The target was the phenylacetic acid degradation protein PaaD, from Oscillospiraceae.

Target sequence: MLDFEKIVEYRNKRNRFARKLGIVVESISPGSARVVKTIEEDDLNPLNRAHGGVYFTMADSAAGSAMVSRGYAAVTMSANYNFFRSAAAGDVVTAEASEVKAGKTICVYDVRVTDQNGNLLGTGTFTFYQLEEKIEI

Starting minibinder sequence: SEELRRILAGARRNYEQNMESTRAQIAAVRSAGDGQSPEAQEDVSELQAILRSYQHHKRFVQREEAAQ

Folding the sequences together gives this model.
């Protein structure tokens, strides 16, 4: 039986790029995950809005956490993401991923990215290639 | 706002185009070689999942667009 709290800890410690950006996995359950970040000044683009890469990285982190909730390592194979609104410094951004299909090799995840008021910032579709390697937790 | 409405309309159009492309890919898999093989059936299943995700997101975008 997979211990999802250990998977959360694993992701937060080992997903170093997300950690560098201050992206925190808040929860993982079977086929789903939630990550959060408060937008800081170093995240801002020249227009003083959170950089598009922040939203994308949060979406990828959420989808990847949902993917590995099944116990296998995986790599991102493709992604589609649409940007609707931006966040400002101080906003709390949440990315939530849910499983659309957990195939034997290819897995598909939905992601929604929202701010603290529930405003939709973007949506994404992520596909992963599932590796034979199990995560070590 | 007018700018947000235009962005959302663009996103809706993107999802519509992605869905059309995905449907074409499904048709191509079904018509090529042995379109009933286990491999072809899995390819179609993966593309159908992607299509479902696009449709799901298109509905959210349409809802947000209407609220503007």
């Amino acid at each position: 039986m997979l211990d999802f709290e250990k998977i959360v800890e694993y992701r937060n410690k080992r997903n170093r790029f997300a950690r560098k950006l201050g992206i925190v996995v808040e929860s993982i359950s079977p086929g789903s995950a939630r990550v959060v970040k408060t937008i800081e000044e170093d995240d801002l683009n020249p227009l003083n809005r959170a950089h598009g890469g922040v939203y994308f990285t949060m979406a990828d982190s959420a989808a990847g956490s949902a993917m590995v909730s099944r116990g296998y390592a995986a790599v991102t194979m493709s992604a589609n993401y649409n940007f609707f609104r931006s966040a400002a410094a101080g906003d709390v951004v949440t990315a939530e991923a849910s499983e659309v299909k957990a195939g034997k090799t290819i897995c598909v995840y939905d992601v929604r990215v929202t701010d603290q008021n529930g405003n939709l910032l973007g949506t994404g579709t992520f596909t992963f290639y599932q590796l034979e390697e199990k995560i070590e937790i | 706002s007018e700018e947000l409405r235009r962005i959302l309309a663009g996103a809706r159009r993107n999802y519509e185009q992605n869905m059309e492309s995905t449907r074409a890919q499904i048709a191509a898999v079904r018509s090529a070689g042995d379109g009933q093989s286990p491999e072809a059936q899995e390819d179609v299943s993966e593309l159908q999942a992607i299509l479902r995700s696009y449709q799901h997101h298109k509905r959210f975008v349409q809802r947000e667009e209407a609220a503007q």

Every structure and every effect on binding described here was predicted by computer, and none was measured.

## Variant 1: H56R and H57N

We begin with two neighbours on the binder's second helix, H56R and H57N. H56 only grazed the target's D110, while H57 lay against target D110 and T123 and hydrogen-bonded to the backbone of G124.

The pair was predicted to be tolerated, with no clear gain, so the starting design stayed. R56 formed a salt bridge with D110. N57 lost the packing against D110, kept the other contacts and added a hydrogen bond to target T125. Gains and losses may have cancelled, or both substitutions may have mattered little.

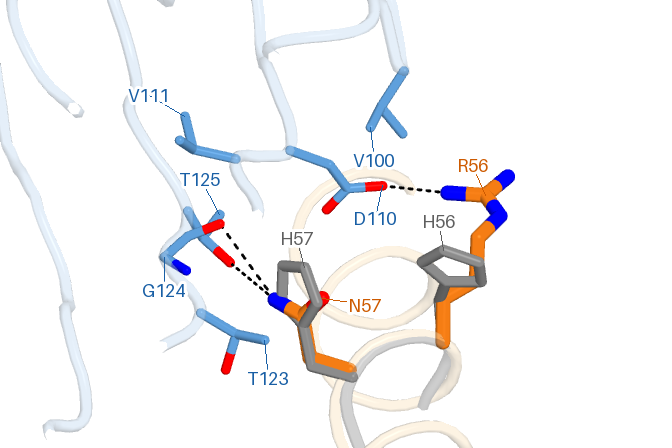
H56R and H57N, with old side chains in gray, new ones in orange, and target residues, including D110, T123, G124 and T125, in blue. Each close-up shows one of several predicted models, with close polar atoms joined by dashes; only those that persist from model to model count as bonds in the text.

## Variant 2: Y15L

Over on the first helix, Y15L replaced a tyrosine that rested against the target's N82 and hydrogen-bonded to both N82 and T123.

Predicted affinity decreased sharply, and the binder could no longer be placed reliably on the target. Leucine is shorter and has no hydroxyl, so the likely cost was the loss of the tyrosine's reach to those polar strand residues.

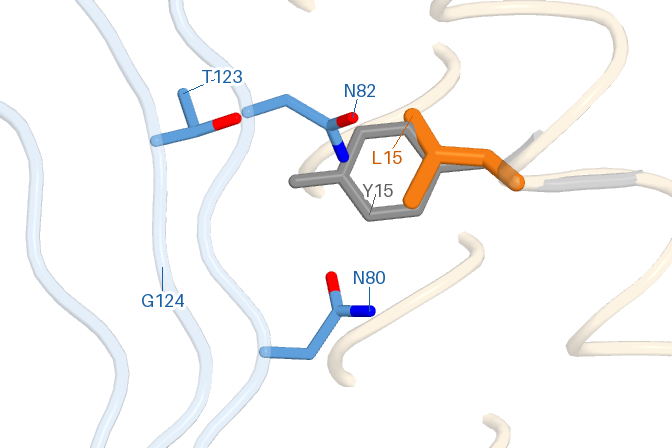
Y15L laid onto the earlier design's pose, with target N80, N82, T123 and G124.

## Variant 3: A11V

One turn earlier, the binder's A11 tucked its methyl group against the target's N82 and F84. The substitution here was A11V.

This variant was far inferior by the score, and its modelled position was too uncertain for contacts to be read. Valine branches right next to the backbone, and there was probably no room for that bulk where the helix met the target.

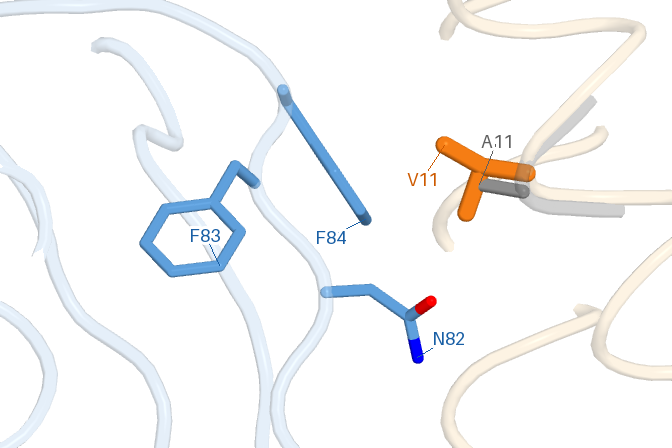
A11V beside target N82, F83 and F84.

## Variant 4: S53R

In the middle of the second helix, S53 hydrogen-bonded to the target's D110 and T125 and sat snugly against T125. S53R put a long, positively charged side chain there.

The substitution was predicted to be severely damaging, and no dependable complex emerged. Arginine can pair well with an aspartate such as D110, but it needs space, and a site that fits serine may simply have been too tight.

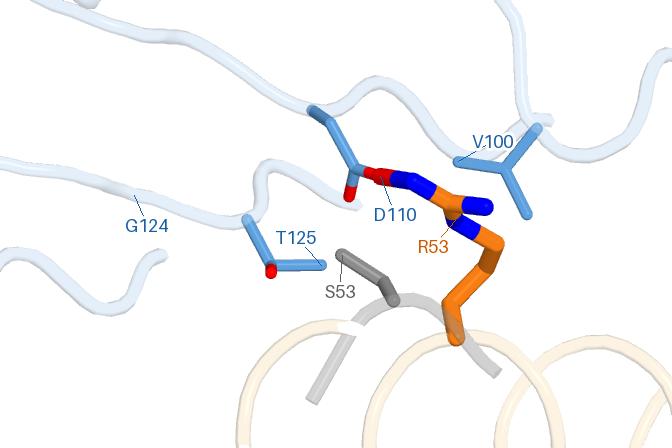
S53R with target V100, D110, G124 and T125.

## Variant 5: E42Y

Near the start of that helix, the binder's E42 made a salt bridge with the target's K101. E42Y exchanged the acid for a neutral aromatic ring.

A large decrease in predicted affinity followed, leaving the starting sequence as the best design so far. The variant had no trustworthy binding geometry, but the simplest reading is that the charge pairing with K101 helped secure this end of the helix.

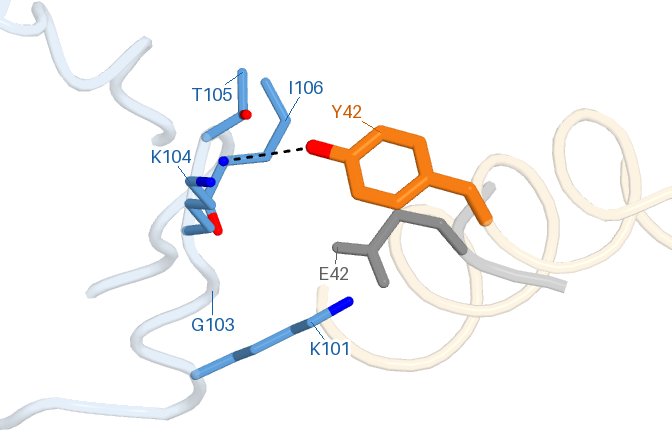
E42Y near target K101, G103, K104 and I106.

## Variant 6: E46D

A turn further along, the binder's E46 leaned on the target's I106. E46D kept the negative charge and shortened the side chain by one methylene group.

The substitution was predicted to be strongly advantageous, and this became the best design so far. D46 still touched I106 and now formed a salt bridge with target K101. Elsewhere, binder Y15 and E42 gained hydrogen bonds to the target backbone, at T123 and K104 respectively. The shorter acid apparently presented its charge better to the lysine, and may have let the whole binder settle more closely.

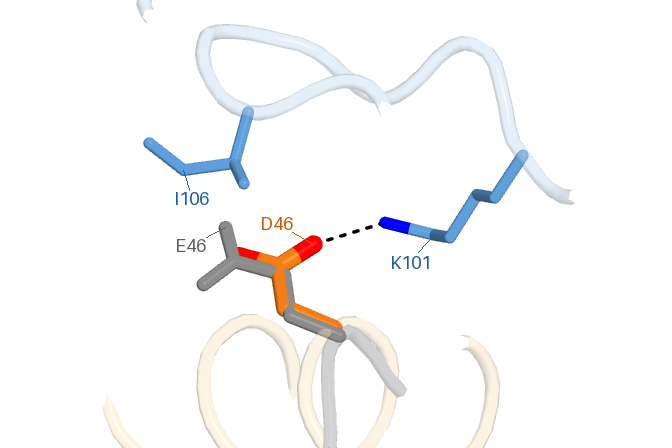
E46D with target K101 and I106.

## Variant 7: S53T and Y54S

With D46 carried forward, this variant combined S53T and Y54S on the second helix. S53 had hydrogen bonds to the target's D110 and T125, and the ring of Y54 covered target N80 and T125.

Predicted affinity fell steeply, and no reliable arrangement of the two proteins was found. Threonine keeps a hydroxyl but adds a methyl that might crowd the site, while serine at 54 gives up a broad aromatic surface. Either or both could have been responsible.

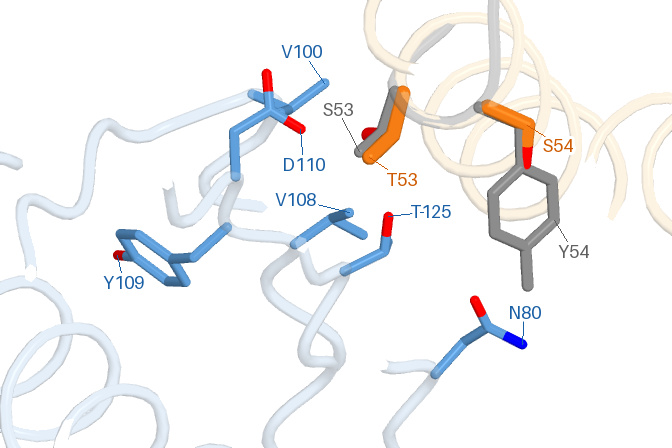
S53T and Y54S overlaid on the earlier design's pose, with target residues including N80, D110 and T125.

## Variant 8: I50L and S53A

Another pair on the same helix was I50L with S53A. In the best design so far, I50 nestled against the target's V108 and T127, and S53 offered its hydroxyl to target D110 and T125.

Together they were predicted to be highly damaging, and the binder's placement became uncertain. Alanine cannot make the serine's side-chain hydrogen bonds, and leucine's different branching may fit the strand surface less well. We cannot separate those effects here.

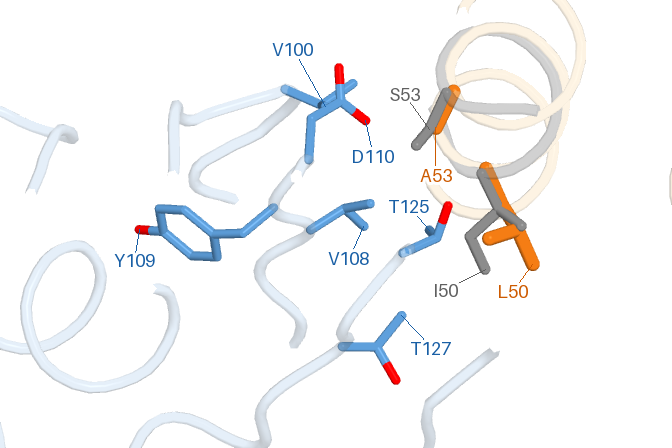
I50L and S53A superimposed on the earlier design's pose, with target residues including V108, D110, T125 and T127.

## Variant 9: D46S

We return to binder position 46, where the aspartate paired with the target's K101 and touched I106. D46S made it a small, neutral, polar residue.

By the score, the variant was markedly inferior to the best design so far. S46 kept the I106 contact and hydrogen-bonded to K101, but the salt bridge was gone, as was the bond from binder Y15 to the backbone of target T123. This suggests that the charge mattered, and that a short side chain alone was not enough.

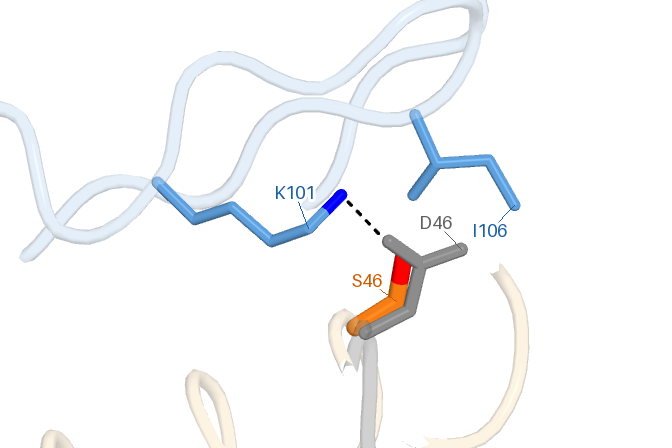
D46S next to target K101 and I106.

## Variant 10: S53H

S53H placed an imidazole ring where the binder's serine had hydrogen-bonded to the target's D110 and T125.

Predicted affinity decreased greatly, with no convincing model of the complex. Histidine can donate and accept hydrogen bonds, but it is much larger than serine. As with arginine, crowding is a plausible explanation.

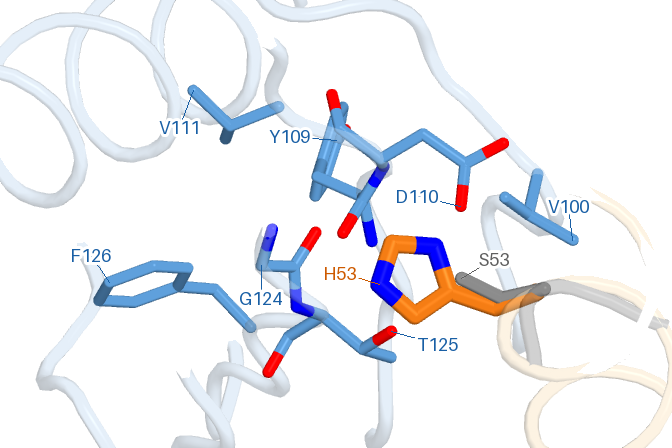
S53H laid onto the earlier design's pose, among target residues including V100, D110, G124 and T125.

## Variant 11: D43R

D43R reversed a charge near the start of the binder's second helix. The original aspartate had no consistent contact with the target.

This variant was superior by the score, and R43 joined D46 in the best design so far. The arginine made no lasting contact with the target either, so the contacts do not explain the gain. An effect on the binder's own helix or overall charge is possible.

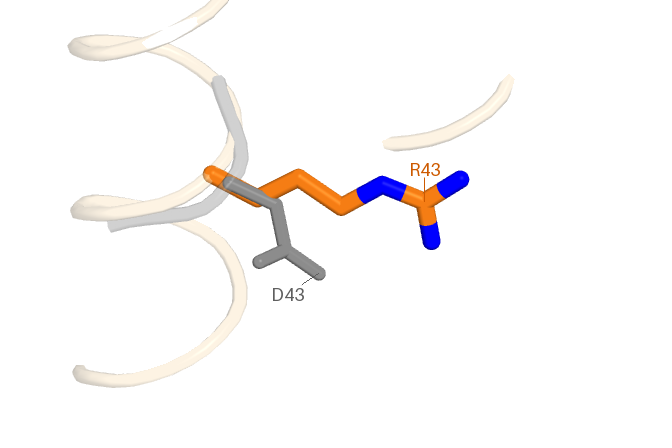
D43R on the binder, with no target residue close enough to be drawn.

## Variant 12: D46Y

On that new background, D46Y put a large aromatic residue in place of the aspartate that bridged to the target's K101 and lay against I106.

The substitution was predicted to be damaging and was not kept. Y46 spread across target I106, V108 and T127 and hydrogen-bonded to T127, while binder R52 gained a bond to the backbone of target V100. However, the salt bridge from position 46 disappeared, along with binder Y15's bond to the T123 backbone. The added contacts seem to have repaid only part of what the charge provided.

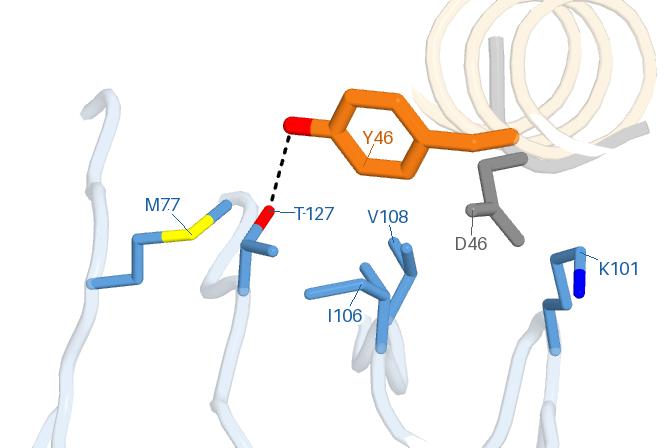
D46Y with target M77, K101, I106, V108 and T127.

## Variant 13: H57Q

The binder's H57, on the second helix, contacted the target's D110, T123 and G124 and hydrogen-bonded to the G124 backbone. This time it was changed alone, by H57Q.

Predicted affinity was essentially unchanged, and histidine stayed. Q57 preserved the packing with D110 and T123 and the bond to G124, and also reached the backbone of target V111. Both amides tried here kept the G124 bond, which may matter more than the ring itself.

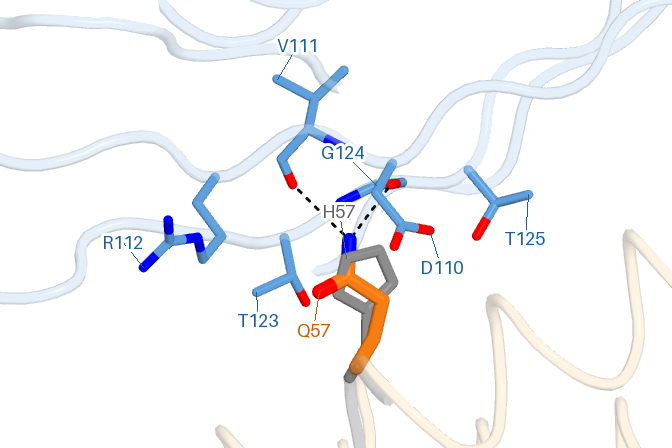
H57Q among target residues including D110, V111, T123 and G124.

## Variant 14: A11H

Back on the first helix, A11H introduced a polar ring where alanine had fitted against the target's N82 and F84.

The effect was predicted to be very damaging. H11 itself touched target N82, F83 and F84, and hydrogen-bonded to N82 and the F83 backbone. But its neighbours on the binder paid: I7 lost its contact with F84, N14 its bond to N82, and Y15 its bond to the T123 backbone. Taken with the valine result, this suggests that a larger residue here pushes the helix out of place.

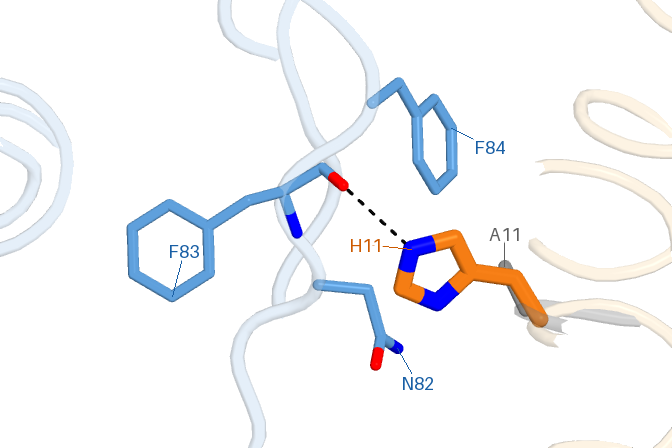
A11H against target N82, F83 and F84.

## Variant 15: E64D

At the far end of the second helix, E64 formed a salt bridge with the target's R85 and rested on L120, both in loops. E64D shortened that acid.

The change was predicted to be tolerated but brought no advantage, so E64 remained. D64 held the salt bridge and lost the L120 contact. That packing probably contributed little, and the arginine could apparently meet an acid of either length.

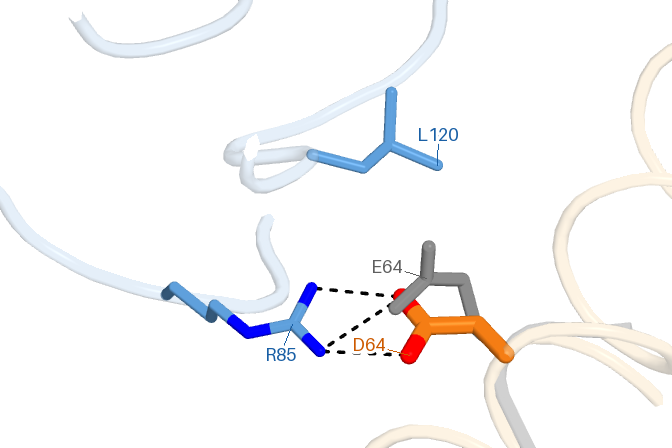
E64D with target R85 and L120.

## Variant 16: H56N

H56N altered the second-helix histidine that only brushed the target's D110.

The variant scored about level with the best design so far and was not carried forward. N56 made a hydrogen bond to D110. At the edge of an interface, such a bond may do little more than replace one with water, which would also fit the earlier variant containing R56.

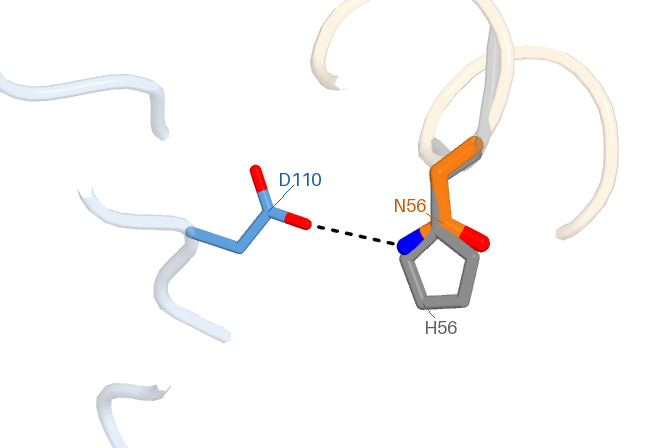
H56N beside target D110.

## Variant 17: L4Q

Near the binder's N-terminus, L4 lay along the target's R85. L4Q substituted a polar side chain of similar size.

Predicted affinity decreased, and leucine was retained. Q4 still contacted R85 and added a hydrogen bond to the backbone of target F84. Presumably that bond did not cover the cost of taking an amide out of water, and a nonpolar group better suited the arginine's hydrocarbon stem and the nearby phenylalanine.

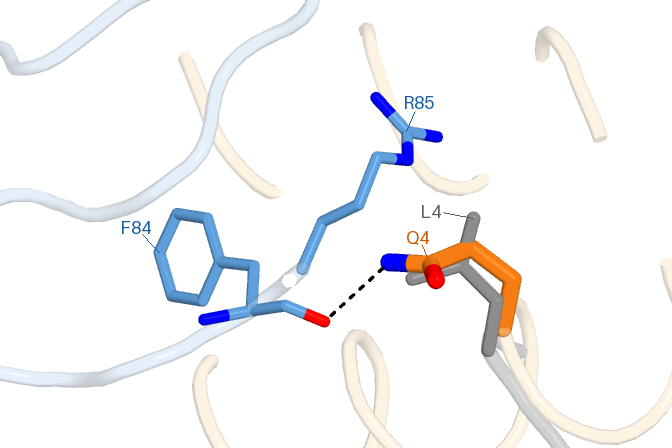
L4Q with target F84 and R85.

## Variant 18: S53H

S53H came up again, now in a binder carrying R43. The serine it replaced still hydrogen-bonded to the target's D110 and T125.

The variant was far inferior by the score and once more lacked a well-defined binding position. The substitution at 43 had evidently done nothing to accommodate histidine, consistent with a local shortage of space at position 53.

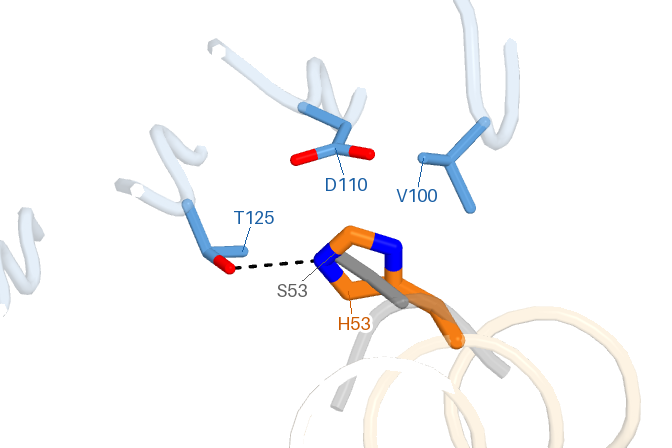
S53H near target V100, D110 and T125.

## Variant 19: I7L and F60V

This variant changed both helices. I7L altered a first-helix residue that lay against the target's F84, and F60V removed a second-helix ring that rested on target R112.

The combination was predicted to be advantageous, and both substitutions were kept. L7 maintained the F84 contact, while V60 left R112 and only skimmed target L120. Elsewhere, binder E3 gained a salt bridge with target R49, and binder A11 lost contact with F84. A small shift of the first helix may have helped, but neither substitution was tested alone, so neither can take the credit.

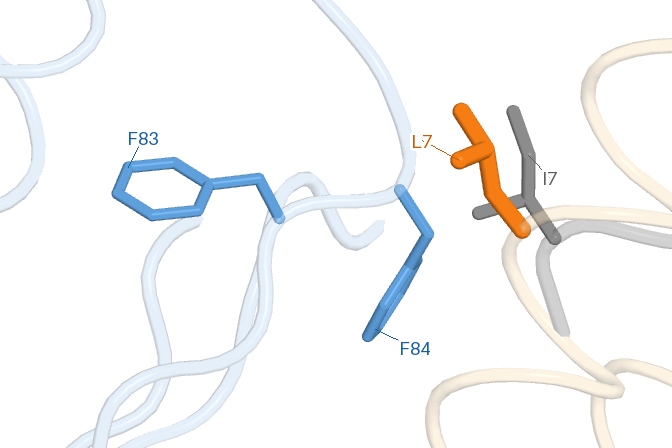
I7L beside target F83 and F84.

## The resulting design

The best design overall carried I7L, D43R, E46D and F60V. It was far superior to the start by the score, and its interface was modelled with confidence.

Final sequence: SEELRRLLAGARRNYEQNMESTRAQIAAVRSAGDGQSPEAQERVSDLQAILRSYQHHKRVVQREEAAQ

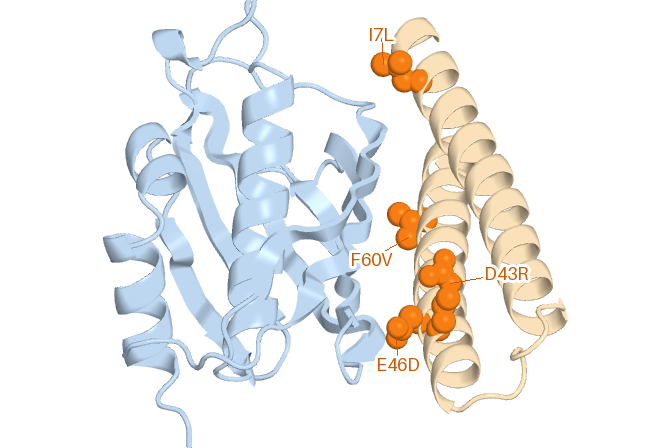
The whole final complex, with the target in pale blue, the binder in pale orange, and side chains that differ from the start as orange spheres.

So what did this target want from a binder? Around the target's K101, the predictions favored acids at binder positions 42 and 46, with aspartate clearly preferred at 46. Against the target's strands, they favored a small serine at 53, bonding to D110 and T125, and a tyrosine at 15, reaching N82 and T123. Every variant that replaced S53 fared much worse. Binder I50 and Y54 supplied packing nearby, though each was changed only together with S53, so their separate importance remains open.

Along the first helix, the predictions favored alanine at 11 and nonpolar side chains facing the target's F84 and R85, where the final design had leucines at 4, 7 and 8. There was more freedom at binder position 56, at 57, where each residue tried bonded to the target's G124 backbone, and at 64, where either acid paired with R85. Arginine was preferred to aspartate at 43, without a direct contact to explain it.

The things to avoid, according to these predictions, were extra bulk at 11 or 53, loss of the negative charge at 42 or 46, loss of the tyrosine at 15, and a polar residue at 4. Several variants made new hydrogen bonds and still lost predicted affinity, so each new contact had to be weighed against what it displaced.